Substitutions in a minibinder against a TerB family tellurite resistance protein

The target is a TerB family tellurite resistance protein from Maricaulaceae, possibly a single domain of it.

Target sequence: MFDSLKKFFTGSPVPTPKRPTPQEAAAALLVEAALTDGVYADVEAVQIKALLAKSFELSDDDAQALLAVGEDYAETAVDHFKFTETVKFGLPHDQRLTLLEHLWRVAMADGEHCAYEEAMIRKITPLLGLDDHDSAAARQRARMSKP

Starting minibinder, the first reference: DSIRFTKVLKGSNSVLIVDADENGNITAKFYVPSKRKIEKLRESGELEEMKKRERDFLNRALKAIKKDGFELISEREYYSPSGRLIKEFLFKLQ

A model of the two together, with the target as the first chain:
Amino acid sequence: MFDSLKKFFTGSPVPTPKRPTPQEAAAALLVEAALTDGVYADVEAVQIKALLAKSFELSDDDAQALLAVGEDYAETAVDHFKFTETVKFGLPHDQRLTLLEHLWRVAMADGEHCAYEEAMIRKITPLLGLDDHDSAAARQRARMSKP
Amino acid sequence: DSIRFTKVLKGSNSVLIVDADENGNITAKFYVPSKRKIEKLRESGELEEMKKRERDFLNRALKAIKKDGFELISEREYYSPSGRLIKEFLFKLQ
Repeated sequence: MFDSLKKFFTGSPVPTPKRPTPQEAAAALLVEAALTDGVYADVEAVQIKALLAKSFELSDDDAQALLAVGEDYAETAVDHFKFTETVKFGLPHDQRLTLLEHLWRVAMADGEHCAYEEAMIRKITPLLGLDDHDSAAARQRARMSKP
Repeated sequence: DSIRFTKVLKGSNSVLIVDADENGNITAKFYVPSKRKIEKLRESGELEEMKKRERDFLNRALKAIKKDGFELISEREYYSPSGRLIKEFLFKLQ
């Protein structure tokens, strides 16, 4: 089954069960953070794409594909818990730290963040297998990056 | 369990996501380029060429699905949270 469809997708990633990969879960978390801020538009999507491309060493096209899948998961998700678990057990520690920095960058994208966004990131941090020191360092790195 | 196929149209930001479930249902979602990408293509004079490539790309994908025995049930368009146009096609196995 799917003989013609598989031929059309030749050269693309192998078809997978519809469960997020660790990179897709990371993308979904970033999209969810931007949605929680209440301002998720083309500018925020371009920012997230750039962060994914750098973090996972992806071409622009592959980062765009990853973002689209992350948006789909974030739009249809009932429970954020699955994304954090996938990241915790599927990404190495350094990439989880980078994701935490990116979550702070997304939260600060419009130059301000509120207690609600802070509380969300503090709730996510332990679910990624990271601690308060990791979150504070990631927040500082996010501040030191461009606006 | 569902199976997901993903492919990007090189150079365009367009993404096709095809989900196939065990009940003979297929959902194909085609994400058109972002508004920012469309404006860049317009400024460089490449927009109409890219639209043609997108139509050809999507038509080949839909044709492949039909060739595998699936019939188009419905289609709709809506916008993603980031404002990208999504063309969604639902298929059922004959």

All structures and outcomes here come from computation, and none was measured in an experiment.

1. What follows from D19->A and A61->I, where the binder's strand residue D19 forms a salt bridge with target K18 and its helix residue A61 touches target F8? Predicted binding is much weaker, and no reliable complex emerges. Losing the charge pair or crowding F8 could each be responsible.

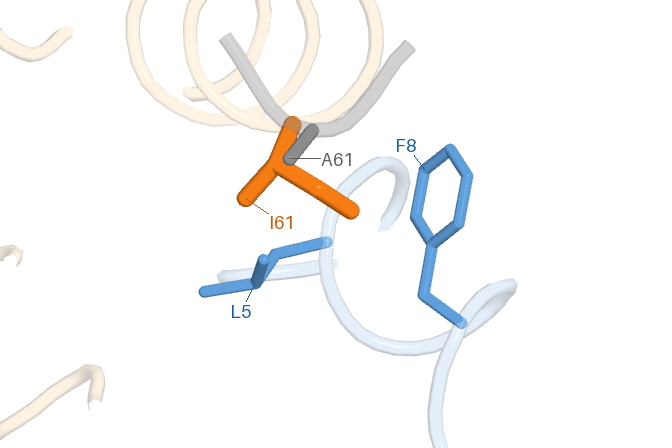
A61->I beside target L5 and F8, with the old side chain gray, the new one orange and target residues blue. In every panel, a dashed line is a polar contact in that particular model; the text goes by what most predictions agree on, which may be fewer bonds.

2. Strand residue V15 lies against target Q64, A65 and A68, and R84 touches Q64. How do V15->H and R84->L fare? The candidate underperforms in silico. H15 keeps only A68, and L84 makes no lasting contact. Histidine may fit this alanine-lined helix face less snugly than valine.

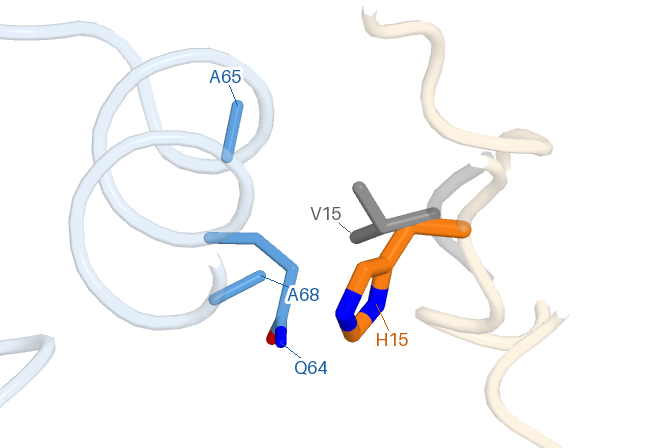
V15->H with target Q64, A65 and A68.

3. What about V8->P and R36->Y, given that strand residue V8 touches target D61 and helix residue R36 pairs with target D42? Predicted affinity increases, and this becomes the reference. P8 reaches A65 as well as D61, while Y36 hydrogen-bonds to D42 through its backbone. Proline's compact ring may seat better, though either substitution could account for the gain.

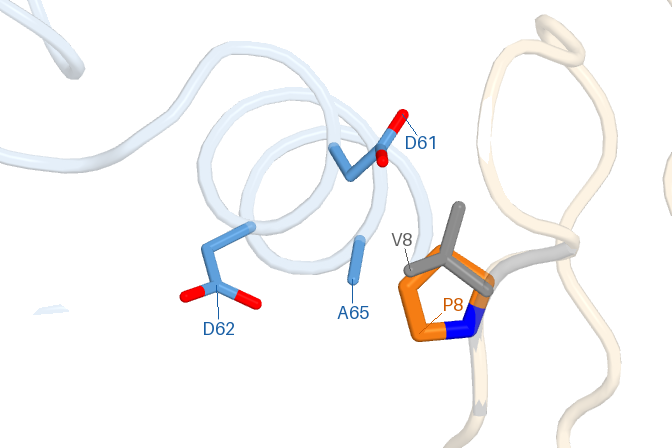
V8->P with target D61, D62 and A65.

4. R4, in the first strand, touches target K18, pairs with D72 and bonds backbone to backbone with T16. Loop residue S82 meets target Y40 and hydrogen-bonds to E71. What do R4->E and S82->W do? Computed binding drops sharply, leaving no dependable pose. Glutamate would probably repel D72, and tryptophan may be too large for the loop site.

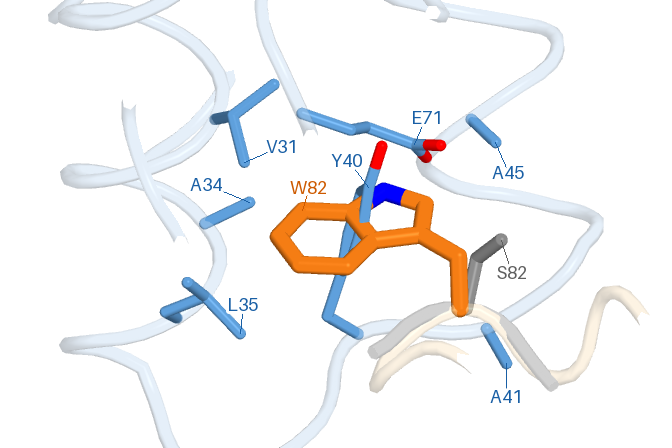
S82->W, laid onto the earlier design's pose, with target V31, A34, L35, Y40, A41, A45 and E71.

5. Loop residue S2 makes a backbone hydrogen bond with target K18, and helix residue F57 rests on target F8. How does the calculation treat S2->W with F57->V? Predicted binding is essentially unchanged, so the reference stays. W2 keeps the backbone bond, which needs no particular side chain. V57 only grazes F8, but binder K7 now lies against that ring, perhaps compensating.

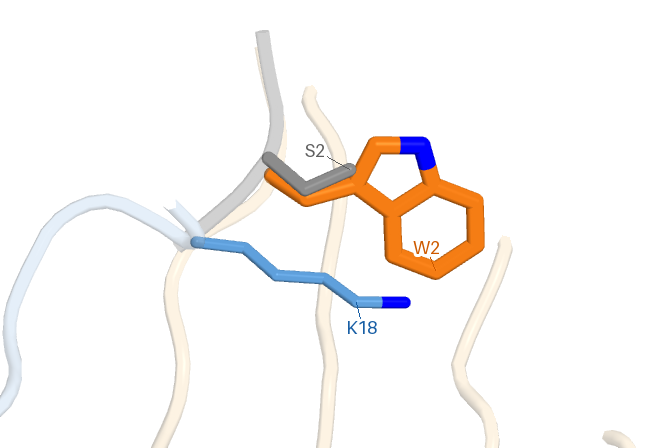
S2->W beside target K18.

6. Strand residue L16 contacts target F8 and F9, while helix residue K35 brushes target D42. What comes of L16->K and K35->L? The pair is strongly disfavored by the calculation, which finds no convincing complex. A charge against the two aromatic rings is the likelier cause, although K35->L may contribute.

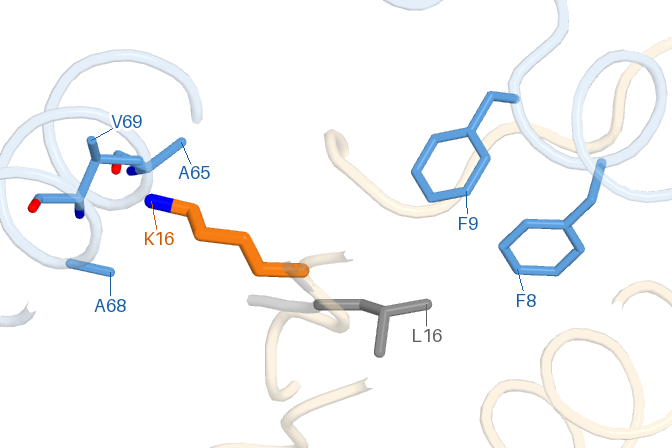
L16->K, laid onto the earlier design's pose, with target F8, F9, A65, A68 and V69.

7. In the third strand, I26 touches target F2 and K29 forms a salt bridge with target D72. What is the effect of I26->M and K29->Y? Predicted affinity decreases greatly, and the binder's placement becomes uncertain. Methionine is still hydrophobic, so suspicion falls more on tyrosine, which cannot supply the positive charge.

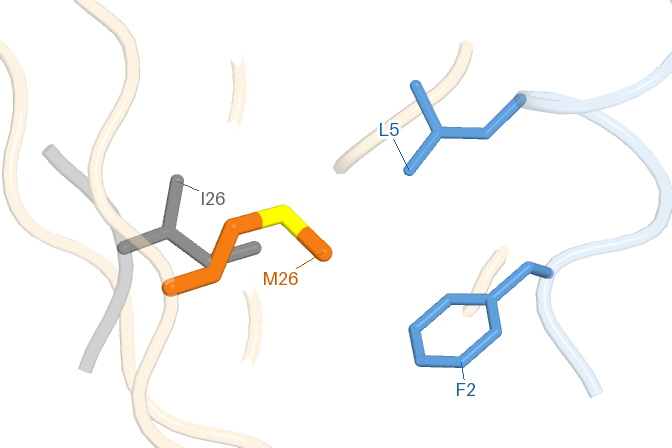
I26->M with target F2 and L5.

8. Strand residue K7 touches target F9 and hydrogen-bonds to the backbone of F8. What happens when K7->I accompanies K29->L, at the partner of target D72? This candidate underperforms badly in silico and has no trustworthy pose. Both replacements of K29 remove its charge, suggesting that the salt bridge matters, but neither is tested alone.

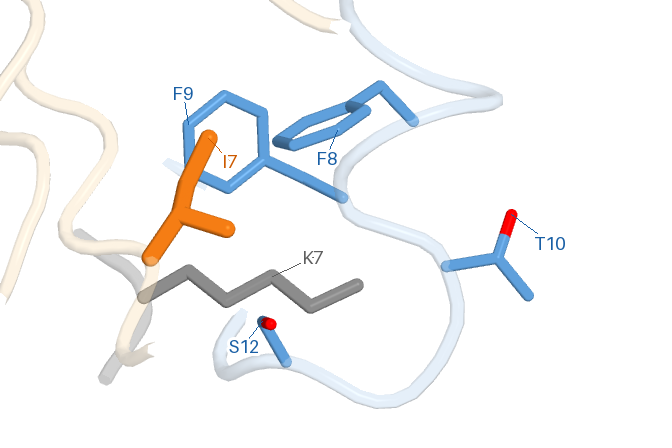
K7->I, laid onto the earlier design's pose, with target F8, F9, T10 and S12.

9. Strand residue F5 sits among target L5, K6, F9 and P15. How does F5->L fare alongside F57->V, next to target F8? Computed binding goes down steeply, with no reliable arrangement of the chains. Since candidate 5 tolerates F57->V, F5->L is the probable cause: leucine may not fill the space the ring occupies.

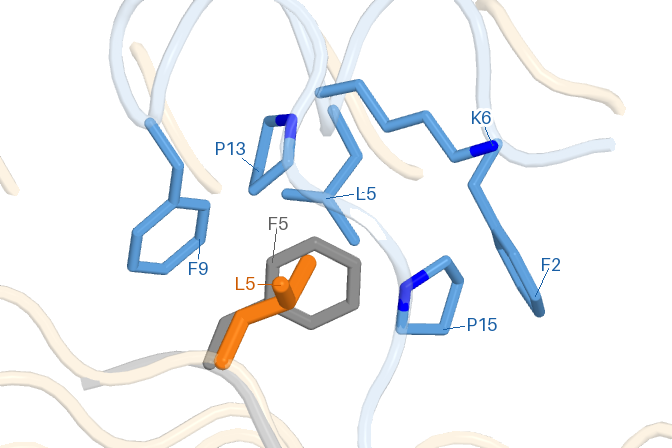
F5->L with target F2, L5, K6, F9, P13 and P15.

10. Strand residue I17 covers target A68 and V69, and S82 touches Y40 and bonds to E71. What do I17->F and S82->F bring? Predicted binding is weaker. Yet F17 adds target D72, and F82 spreads across V31, L35, Y40, E71, A74 and E75. The lost hydrogen bond to E71 and the rings' proximity to acidic groups may outweigh the added surface.

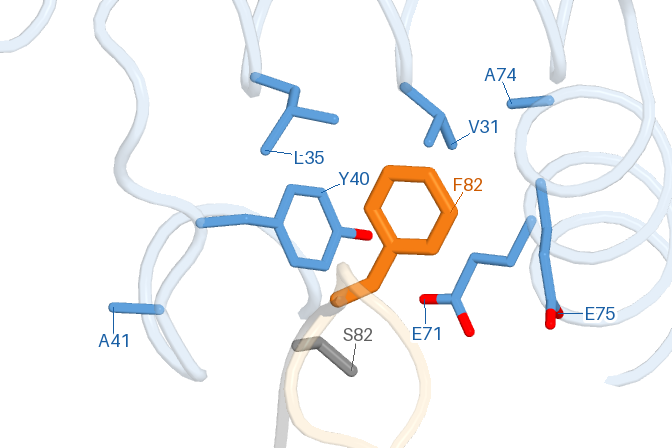
S82->F with target V31, L35, Y40, A41, E71, A74 and E75.

11. Strand residue T6 only skims target F9, S12, P13, A65 and V69, while A20 touches target F2. What results from T6->V and A20->I? The candidate outperforms the reference in silico and replaces it. V6 settles against V69, I20 keeps F2, and binder P81 gains target L35 and E75. Trading a hydroxyl for a methyl and enlarging alanine both plausibly suit these nonpolar partners.

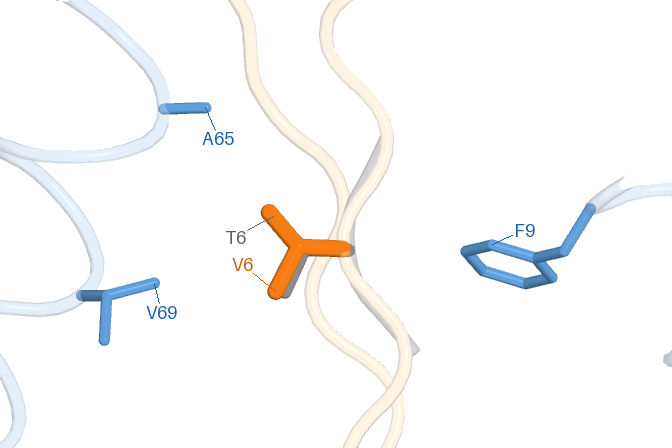
T6->V with target F9, A65 and V69.

12. Strand residues I3 and F70 lean on target P15 and F2, respectively. How are I3->D and F70->V received? They are disfavored by the calculation. D3 leaves P15 and only brushes T16, P17 and K18, while V70 scarcely reaches F2. Reduced hydrophobic contact with the target's N-terminal stretch is a likely explanation.

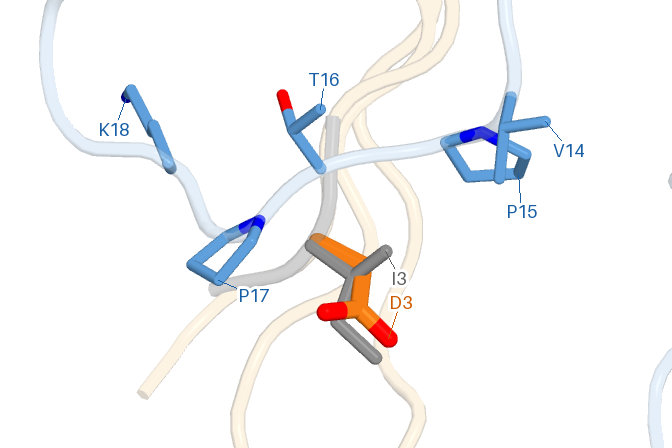
I3->D with target V14, P15, T16, P17 and K18.

13. D19 pairs with target K18 and lies near D72, and strand residue Y31 rests on target A68. What do D19->E and Y31->R change? Predicted affinity falls a long way. R31 forms salt bridges with E71, D72 and E75, but E19 loses its hold on the target, and binder S2 and R4 let go of K18. With candidate 1, this suggests that position 19 needs both aspartate's charge and its short reach.

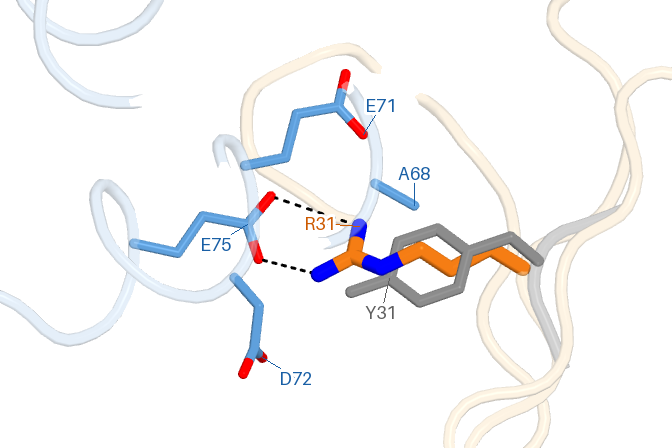
Y31->R with target A68, E71, D72 and E75.

14. With R4 touching target K18 and paired with D72, and K35 just reaching D42, what follows from R4->Y and K35->E? Computed binding goes down markedly. Y4 contacts target K18 and V69 and hydrogen-bonds to E24, but the D72 salt bridge is gone, as it would be in candidate 4. That loss may be the cause, though E35 also puts a negative charge near D42.

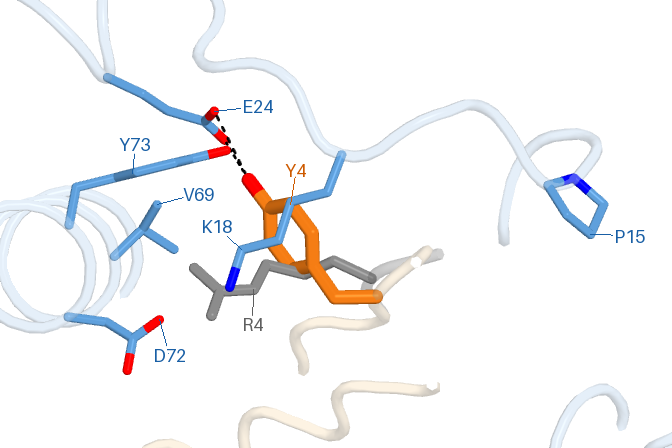
R4->Y with target P15, K18, E24, V69, D72 and Y73.

15. V15 meets target Q64, A65 and A68, and loop residue P81 meets L35, Y40 and E75. How do V15->I and P81->W compare with the reference? Predicted binding is far weaker. W81 adds target V31 and A74, but I15 loses Q64, and binder P8 and I17 lose D61 and A68, respectively. The extra bulk may nudge the sheet off the target helix.

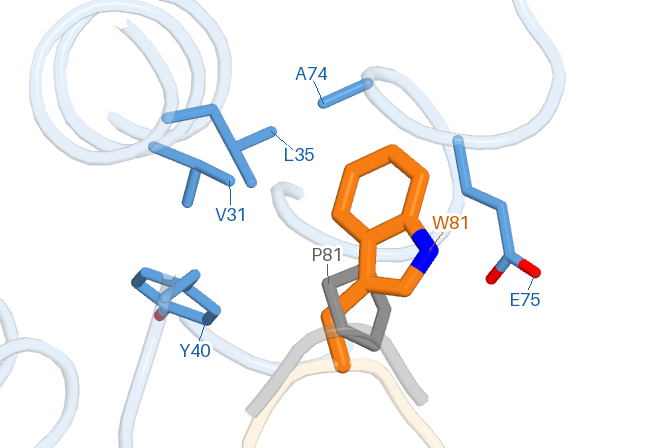
P81->W with target V31, L35, Y40, A74 and E75.

16. Loop residue N13 hydrogen-bonds to target Q64, whereas strand residue Y78 has no consistent partner. What do N13->D and Y78->R do? The pair is favored by the calculation and is carried forward. D13 still touches Q64 and forms a salt bridge with target K49, while R78 forms one with E75. Both appear to add complementary charge without sacrificing an existing pair, and their shares cannot be separated.

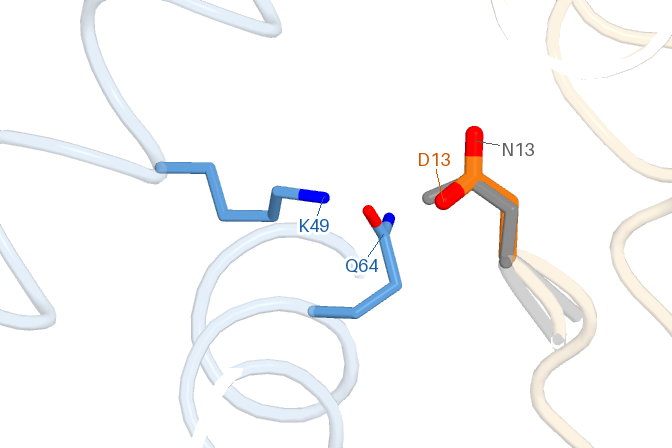
N13->D with target K49 and Q64.

17. Helix residue R60 lies on target F8, and R84 now just skirts D42 and Q64. What is the result of R60->W and R84->Q? Predicted affinity stays about level, and the reference is kept. W60 still contacts F8, and Q84 lightly touches Q64 and E71. Arginine's long stem and tryptophan's ring may serve similarly against F8.

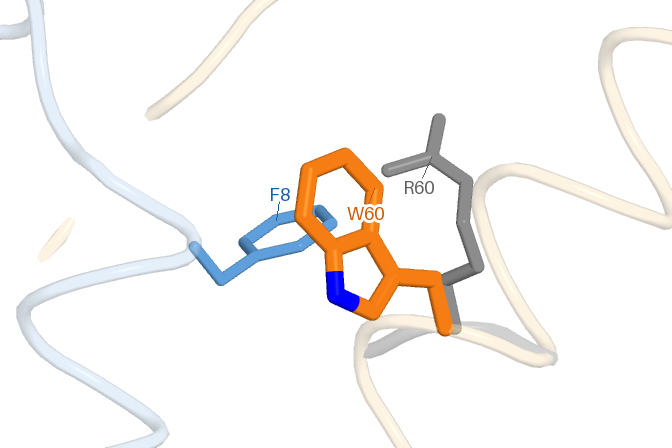
R60->W beside target F8.

The best design is candidate 16, which carries T6->V, V8->P, N13->D, A20->I, R36->Y and Y78->R. It has a confidently modelled interface and far outperforms the starting design in silico.

Final sequence: DSIRFVKPLKGSDSVLIVDIDENGNITAKFYVPSKYKIEKLRESGELEEMKKRERDFLNRALKAIKKDGFELISERERYSPSGRLIKEFLFKLQ

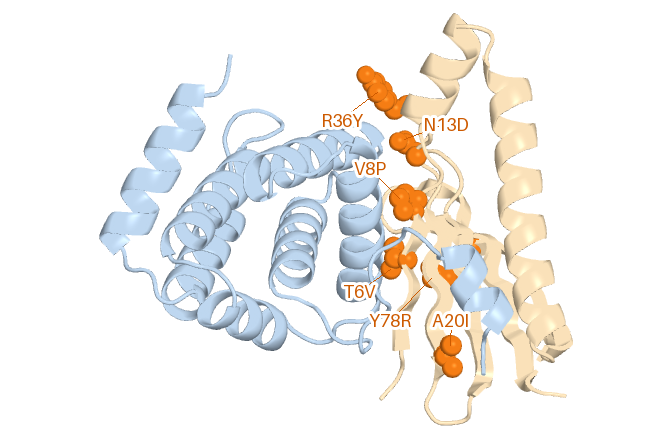
The final complex, with the target pale blue, the binder pale orange and side chains that differ from the start as orange spheres.

The predictions favor hydrophobic cover for the target's N-terminal F2, L5, F8 and F9, supplied by binder F5, L16, I20, I26 and F70, with the ring at position 5 apparently hard to replace. Along the target helix bearing A65, A68 and V69, they favor compact nonpolar side chains: binder V6, P8, V15 and I17. They also favor matched charges, with binder R4 and K29 at target D72, D19 at K18, D13 at K49 and R78 at E75.

Binder positions 2, 57, 60 and 84 seem more forgiving. The calculations argue against disturbing the partners of target D72 and K18, placing a charge at binder position 16, enlarging positions 15 and 17, or adding large rings at 81 and 82, even when these touch more of the target. Because every substitution comes in a pair, these preferences at individual positions remain inferences.